Biochemist: What is the target, and where does the binder sit?

Structural biologist: It is a phage tail protein from bacteria, possibly just one domain of it. The binder, a nanobody, sits on a mostly helical surface with adjoining loop residues. All structures and binding effects here are predictions, not experimental results.

Biochemist: The target sequence is: MSVINRATAHYAAQERLIISVPEWGDESGPLMVHVFPMTMAEVNLMQKIASKKASNIEQAANIIVVKAKDESGKRIFSINDRDKLMQEADYRVVSRIAEKIEEHFFGDLDTHKGNSDATPSDATS

The starting nanobody is: EVQLVESGGGLVQAGDSLRLSCTASGRIDFSYIVAWFRQAPGKEREFVSVISLLLGSTDYADSVRGRFSISADSAKNTVYLQMNSLKPEDTAVYYCAVGRRFLLKGAPREGEYDHWGQGTQVTVSS

Predicted complex (target, then binder):
């Protein structure tokens, strides 16, 4: 097996985050949003769609359209859906999904940051 | 280990411009937010500006909004603060700081930042 195949196999074996979104479900149940590890292509795409001054909703919408996948790993939204998420979706639902994605990658920042504060002279390492 | 070095401070006259740089010795990538704080003599340190490296979003303290601009150059591992229309009340030591986060939320708190620079002095004479 080539090194590239081992690299993609390692990626495919990583745990995914699954978010239940009942508000956007249908008669078969809630929408289940799958979040996979970040790829370099996704970083590049997020940076291409970034804006100088993004509202909280625009920040959340950018994360969602890139990272929200179905069970097969296909994006649920297109990049063009950002405007509708910003203008026609409930802020609380959009923000909740984006925050869960962030917490998945970084954990609960408030809990971990409270004990790590140091003076600027002691902030090295 | 991430170390941050600020540069570009100095003595200027009111109305002048300066550009501060914050260069990291370790890699700071898309997973970081980068902020500028400042501390005037006898005052508490206050938030100035922040940028999300992944999302490109920015925010500013009301006292500097419209005059200061934050930007990033990932190729140089550097974040800039362009300070225009400087006033004597902008006199302070300016610090950059980094924390792991995508989203910018509410009033920034110092506890959200893991690493801090040593600071660079900006002095604005009337």
């Amino acid at each position: 097996m080539s090194v590239i195949n081992r690299a993609t196999a390692h990626y495919a074996a990583q745990e995914r985050l699954i978010i239940s979104v009942p508000e956007w479900g249908d008669e078969s149940g809630p929408l289940m949003v799958h979040v996979f590890p970040m790829t370099m292509a996704e970083v590049n795409l997020m940076q291409k769609i970034a804006s100088k001054k993004a509202s909280n909703i625009e920040q959340a919408a950018n994360i969602i359209v890139v990272k929200a996948k179905d069970e097969s790993g296909k994006r649920i939204f297109s990049i063009n859906d950002r405007d509708k998420l910003m203008q026609e979706a409930d802020y609380r639902v959009v923000s909740r999904i984006a925050e869960k994605i962030e917490e998945h990658f970084f954990g609960d920042l408030d809990t971990h940051k409270g004990n790590s504060d140091a003076t600027p002279s002691d902030a090295t390492s | 280990e991430v170390q941050l070095v600020e540069s570009g401070g100095g003595l200027v006259q009111a109305g002048d411009s300066l550009r501060l740089s914050c260069t990291a010795s370790g890699r700071i990538d898309f997973s970081y937010i980068v902020a500028w704080f400042r501390q005037a003599p006898g005052k508490e340190r206050e938030f100035v500006s922040v940028i999300s490296l992944l999302l490109g979003s920015t925010d500013y303290a009301d006292s500097v909004r419209g005059r200061f601009s934050i930007s990033a150059d990932s190729a140089k591992n550097t974040v800039y603060l362009q300070m225009n229309s400087l006033k004597p009340e902008d006199t302070a030591v300016y610090y950059c700081a980094v924390g792991r986060r995508f989203l910018l939320k509410g009033a920034p708190r110092e506890g959200e930042y893991d690493h801090w620079g040593q600071g660079t002095q900006v002095t604005v004479s009337s």

Numbering runs sequentially along each chain, with no antibody scheme. How do the two meet?

Structural biologist: The binder's CDR1 rests on target M38, V43 and F106. CDR2 lies along target V43, M46, Q47, K52, Q59 and I63, while CDR3 covers a stretch from target E99 to F106 and also reaches Q59 and I63. Every swap we discuss is in the binder.

Biochemist: What happens in the opening round, with G56L+R101S?

Structural biologist: The variant ranks lower than the start, which remains the working design. Binder G56 in CDR2 only grazes target A50, S51 and K52, and binder R101 in CDR3 brushes target E102 and F106. The variant has no reliable pose, so neither swap can be singled out.

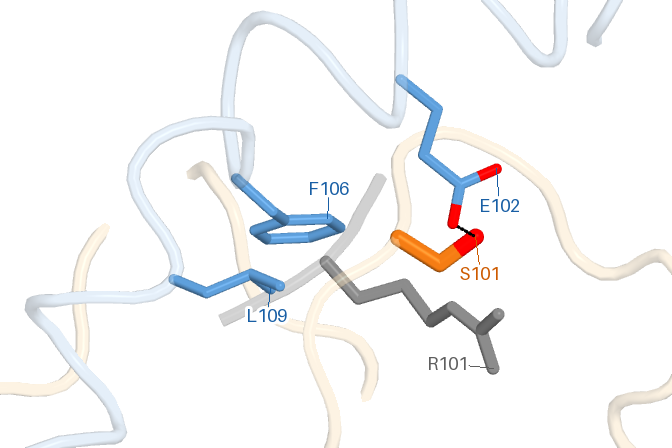
R101S near target E102, F106 and L109, with the old side chain gray, the new one orange and target residues blue. In every panel, a dashed line is a polar contact in that particular model; the description keeps to bonds found in a majority of the models.

Biochemist: What about P108G, in CDR3?

Structural biologist: It is a better predicted binder and becomes the working design. Neither residue holds a steady contact with the target. The pose shifts, and binder K105 loses its salt bridge to target E102, so the contacts don't explain the gain. Glycine may let the loop settle in a way proline forbids.

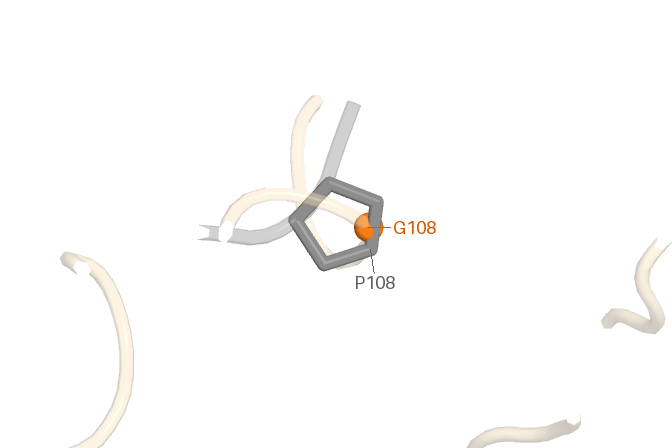
P108G, with no target residue close enough to be drawn.

Biochemist: And F30W+E112L?

Structural biologist: This pair ranks higher, and both swaps are kept. In CDR1, tryptophan lies against target M38 and V43 as phenylalanine did, offering those nonpolar residues a broader ring. In CDR3, binder E112 had no lasting contact, while leucine just reaches target L109. Either swap could account for the gain.

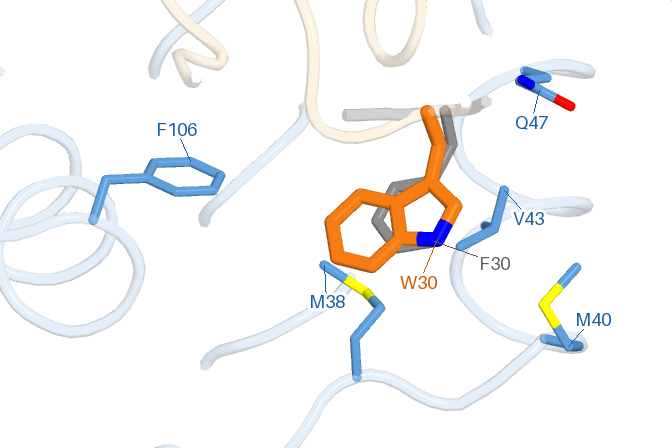
F30W beside target M38, M40, V43, Q47 and F106.

Biochemist: How does W30S+R109E fare?

Structural biologist: It is a far poorer predicted binder and is dropped. No dependable pose emerges. Serine removes the ring resting on target M38 and V43, and glutamate reverses the charge of binder R109, which forms a salt bridge with target D110. Both changes are plausible causes.

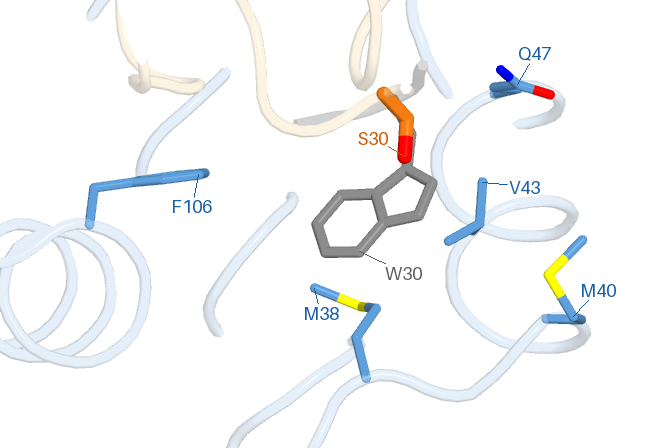
W30S with target M38, M40, V43, Q47 and F106.

Biochemist: What does S57M do in CDR2?

Structural biologist: It ranks lower, so serine stays. Binder S57 lies against target Q59 and hydrogen-bonds to it. Methionine keeps the packing and adds target A54, but loses the bond. That loss may matter, or the longer side chain may fit awkwardly.

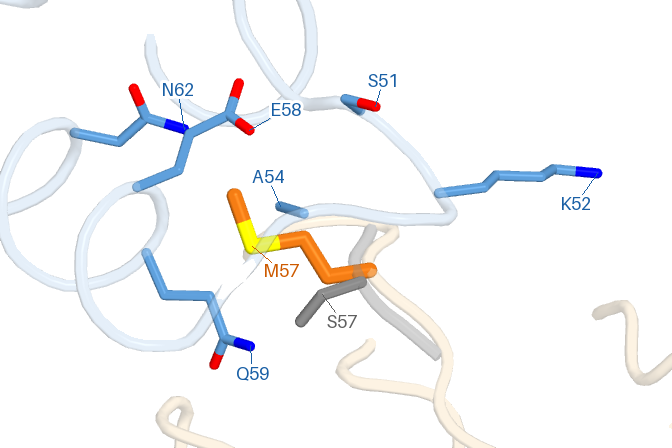
S57M near target S51, K52, A54 and Q59.

Biochemist: And R101G?

Structural biologist: That is a far better predicted binder, and the new working design. Arginine was resting on target E102 and L109, whereas glycine only skims target E102 and F106. Elsewhere, binder S57 gains a hydrogen bond to the backbone of target S51. Binder F102 picks up target I101 and leaves M38, and binder L103 leaves target I63. I infer that removing the side chain, or freeing the backbone, lets the loops seat better.

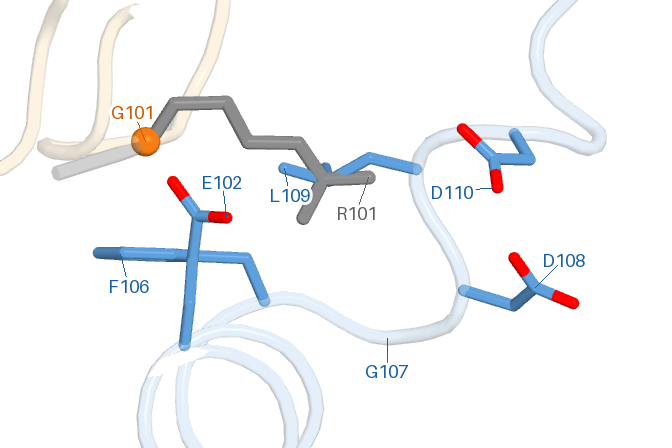
R101G near target E102, F106, L109 and D110.

Biochemist: Where does R100L+G101Y land?

Structural biologist: It ranks far lower and is set aside. Binder R100 lies against target F106, with G101 lightly touching target E102 and F106, but the variant cannot be placed with confidence. Tyrosine may crowd the loop, though losing the arginine could also be responsible.

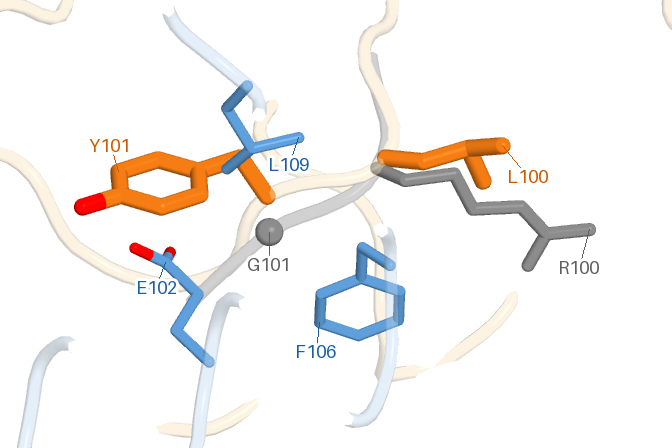
R100L+G101Y laid onto the earlier design's pose, with target E102, F106 and L109.

Biochemist: What comes of G101D+L104F?

Structural biologist: A much poorer predicted binder, so neither swap is kept. Again the pose is uncertain. Aspartate would put a negative charge near target E102. Phenylalanine enlarges binder L104, which rests on target Q59 and hydrogen-bonds to it through the backbone. Repulsion and crowding are both possible.

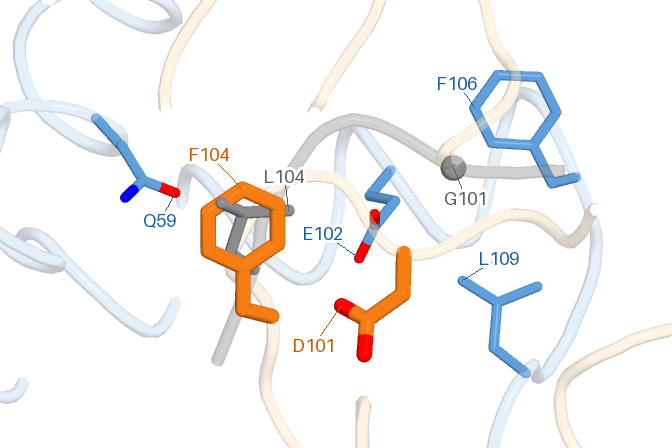
G101D+L104F laid onto the earlier design's pose, with target Q59, E102, F106 and L109.

Biochemist: How about G56L+S57A?

Structural biologist: It ranks higher, and both swaps join the working design. Where glycine only grazed the target's loop, leucine packs against target Q47 and A50. Alanine stays on target Q59 but gives up serine's hydrogen bond to the S51 backbone, and binder L55 loses target M46. The new packing may outweigh those losses, although neither swap is isolated. G56L also appeared in the opening round, so its effect may depend on the accompanying residues.

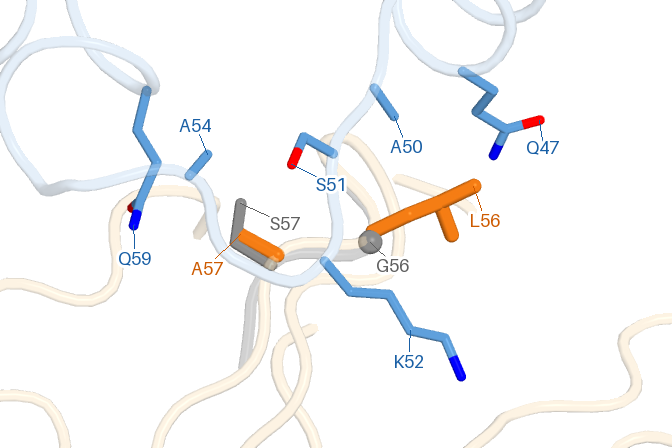
G56L+S57A with target Q47, A50, S51, K52 and Q59.

Biochemist: What is the result for G101W?

Structural biologist: The design ranks far lower, and glycine stays. Binder G101 sits in glancing contact with target E102, F106 and L109, while the tryptophan variant yields no trustworthy pose. As a lone swap, it suggests that this position lacks room for bulk or needs glycine's backbone freedom.

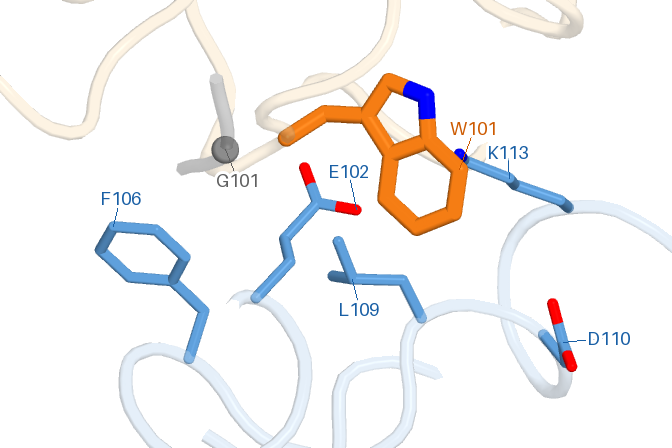
G101W laid onto the earlier design's pose, near target E102, F106, L109 and K113.

Biochemist: And F102L, next door?

Structural biologist: It is a poorer predicted binder and is not kept. Binder F102 nestles among target I63, I101, E102, F105 and F106, with a backbone hydrogen bond to E102. Leucine preserves that bond but loses target I101 and F105. The pose shifts, bringing binder F47 onto target P120 and binder L103 onto target I63, yet these apparently don't compensate. The aromatic ring seems to fill this largely hydrophobic pocket better.

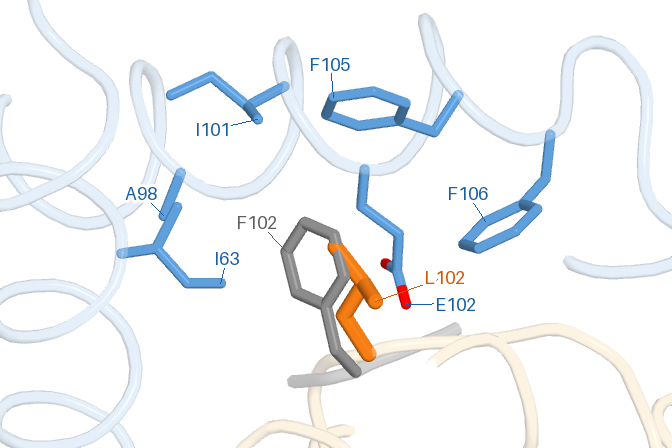
F102L among target I63, I101, E102, F105 and F106.

Biochemist: What about L56K+A57T?

Structural biologist: The pair ranks much lower and is discarded. Binder L56 was on target Q47 and A50, and binder A57 on target Q59. In the shifted pose, neither replacement holds a steady contact. A charge at 56 or a branched side chain at 57 might unseat CDR2.

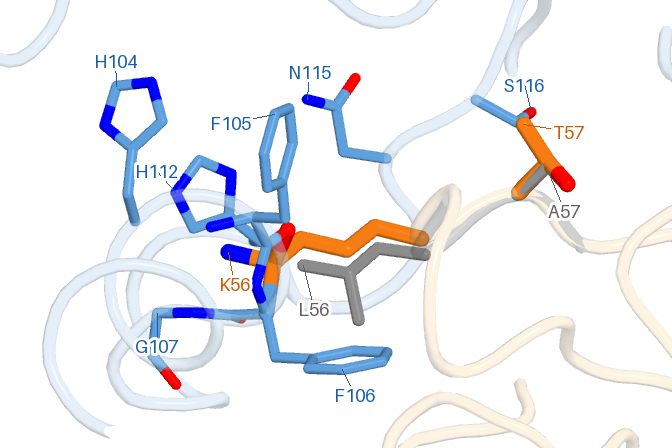
L56K+A57T with the old binder laid onto the new pose, near target H104, F105, F106 and H112.

Biochemist: How does A57E+G101S compare?

Structural biologist: It is a far poorer predicted binder, so the working design stands. There is no convincing pose to inspect. Glutamate brings length and charge where alanine met target Q59, and serine adds a side chain beside target E102, F106 and L109. Either could disturb the fit.

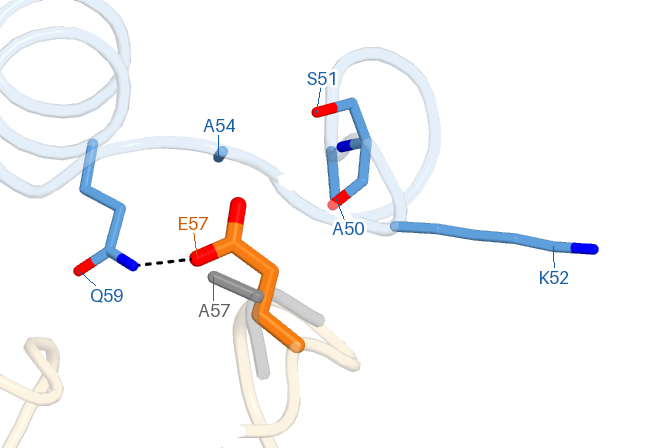
A57E near target A50, S51, K52, A54 and Q59.

Biochemist: And W30V+E110V?

Structural biologist: Those swaps rank far lower and are left behind. Binder W30 now spans target M38, V43 and F106, but valine reaches only V43. Binder position 110 has no steady contact with either side chain. The lost ring is the likelier cause, though the pairing leaves that unproven.

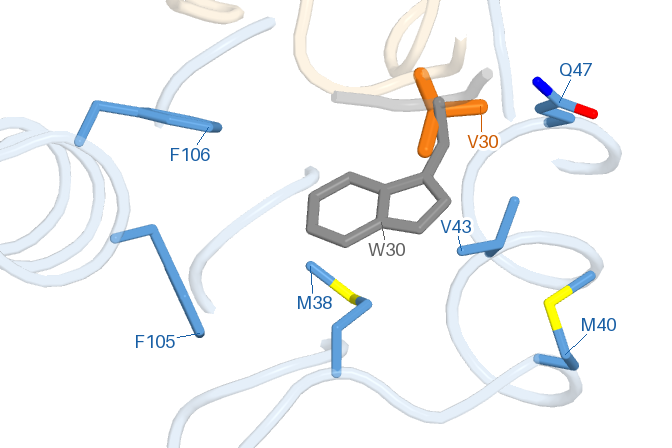
W30V with target M38, V43, F105 and F106.

Biochemist: What does K105R change?

Structural biologist: It ranks about the same, and lysine is retained. Both residues form a salt bridge with target E99, which suggests that either positive side chain can serve.

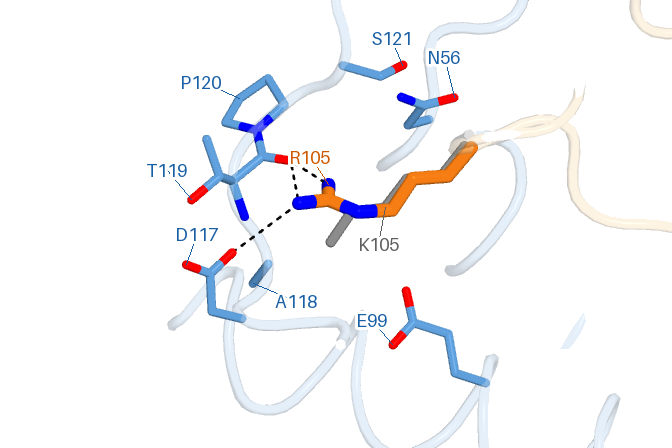
K105R near target N56, E99 and D117.

Biochemist: What happens with F102K+R109E?

Structural biologist: The result is a much poorer predicted binder, and it is dropped. No firm pose is found. Lysine would put a charge into the pocket around target I63, I101, F105 and F106, which is usually costly. Glutamate replaces binder R109, now lying against target K113. Their effects can't be separated.

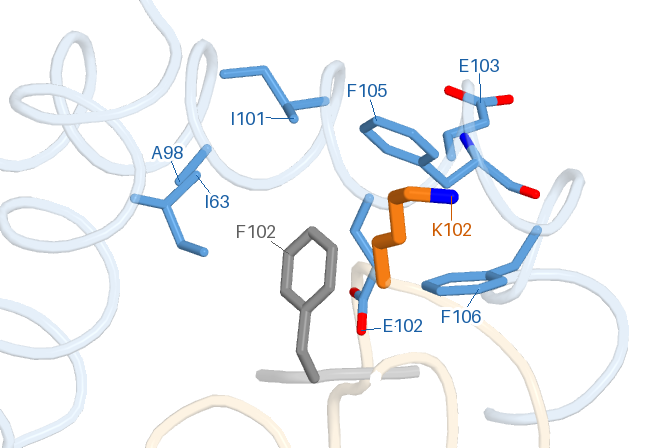
F102K laid onto the earlier design's pose, among target I63, I101, E102, F105 and F106.

Biochemist: And L104W+R109N?

Structural biologist: It ranks far lower and is not adopted. Leucine touched only target Q59, whereas tryptophan spreads over target I57, Q59, A60, S95, A98 and E99 and hydrogen-bonds to E102. However, the backbone bond to Q59 goes, and asparagine loses arginine's contact with target K113.

The pose shifts too. The backbone bond to target Q47 passes from binder L53 to L54, binder L55 trades target I63 for A50, binder L56 leaves target A50, and binder A57 gains target A54. The larger ring may gather contacts at the expense of CDR2's fit, but the other swap could contribute.

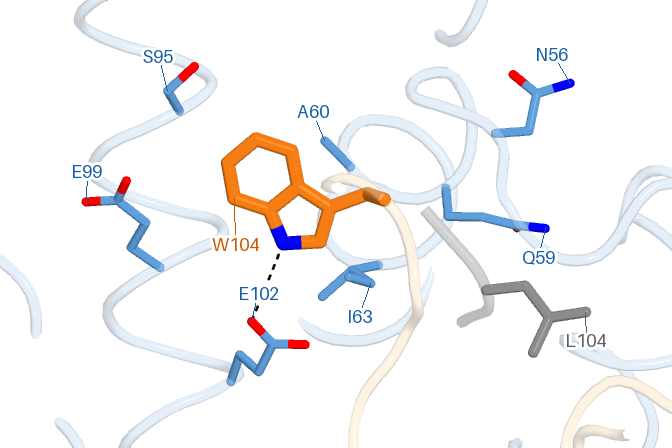
L104W with the old binder laid onto the new pose, near target Q59, A60, S95, E99 and E102.

Biochemist: How does E110S do?

Structural biologist: Its rank is essentially unchanged, so glutamate stays. The pose moves, but neither side chain at binder position 110 engages the target steadily.

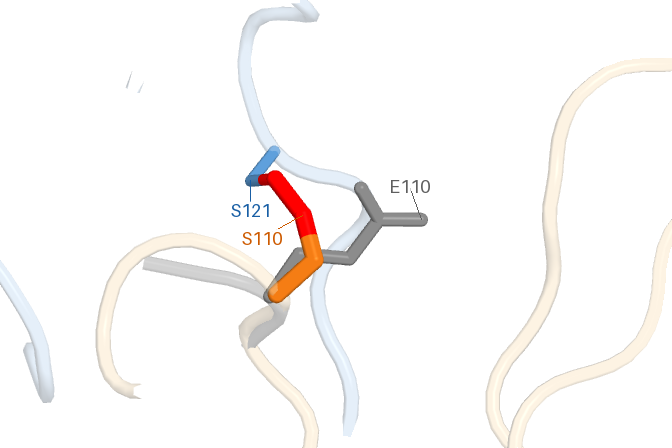
E110S with target S121.

Biochemist: Which design comes out best overall?

Structural biologist: The one carrying F30W+G56L+S57A+R101G+P108G+E112L. It is a far better predicted binder than the start, and its interface is modelled with confidence.

Its sequence is: EVQLVESGGGLVQAGDSLRLSCTASGRIDWSYIVAWFRQAPGKEREFVSVISLLLLATDYADSVRGRFSISADSAKNTVYLQMNSLKPEDTAVYYCAVGRGFLLKGAGREGLYDHWGQGTQVTVSS

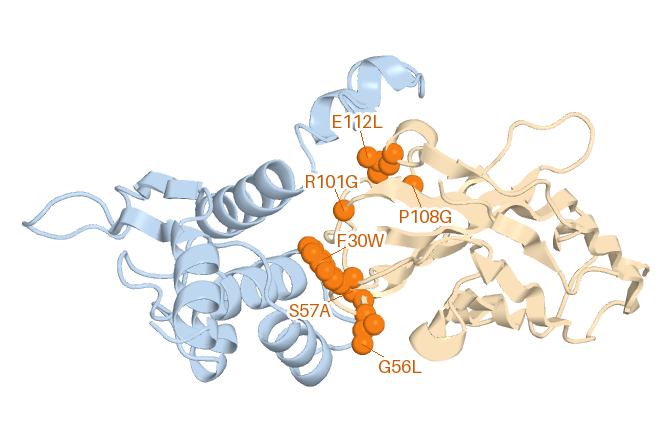
The final complex, with the target pale blue, the binder pale orange and side chains that differ from the start as orange spheres.

Biochemist: So what does this target want from a binder?

Structural biologist: The predictions favor aromatic rings at two binder positions: phenylalanine at 102, in the pocket formed by target I63, I101, F105 and F106, and tryptophan at 30, across target M38, V43 and F106. Between the loops and the target, backbone hydrogen bonds link binder L53 to target Q47, T58 to target K52, F102 and L103 to target E102, and L104 to target Q59.

In CDR2, the favored design has leucines at 54 to 56, covering target V43, M46, Q47, A50, Q59 and I63, followed by a small residue at 57. In CDR3, the predictions favor glycine at 101 and 108, and lysine or arginine at 105 facing target E99.

They argue most directly against bulk at binder 101, methionine at 57 and trading the ring at 102 for leucine. Paired swaps also caution, less certainly, against shrinking binder 30, adding charge at 56, 57 or 102, enlarging 104, and replacing the arginines at 100 and 109.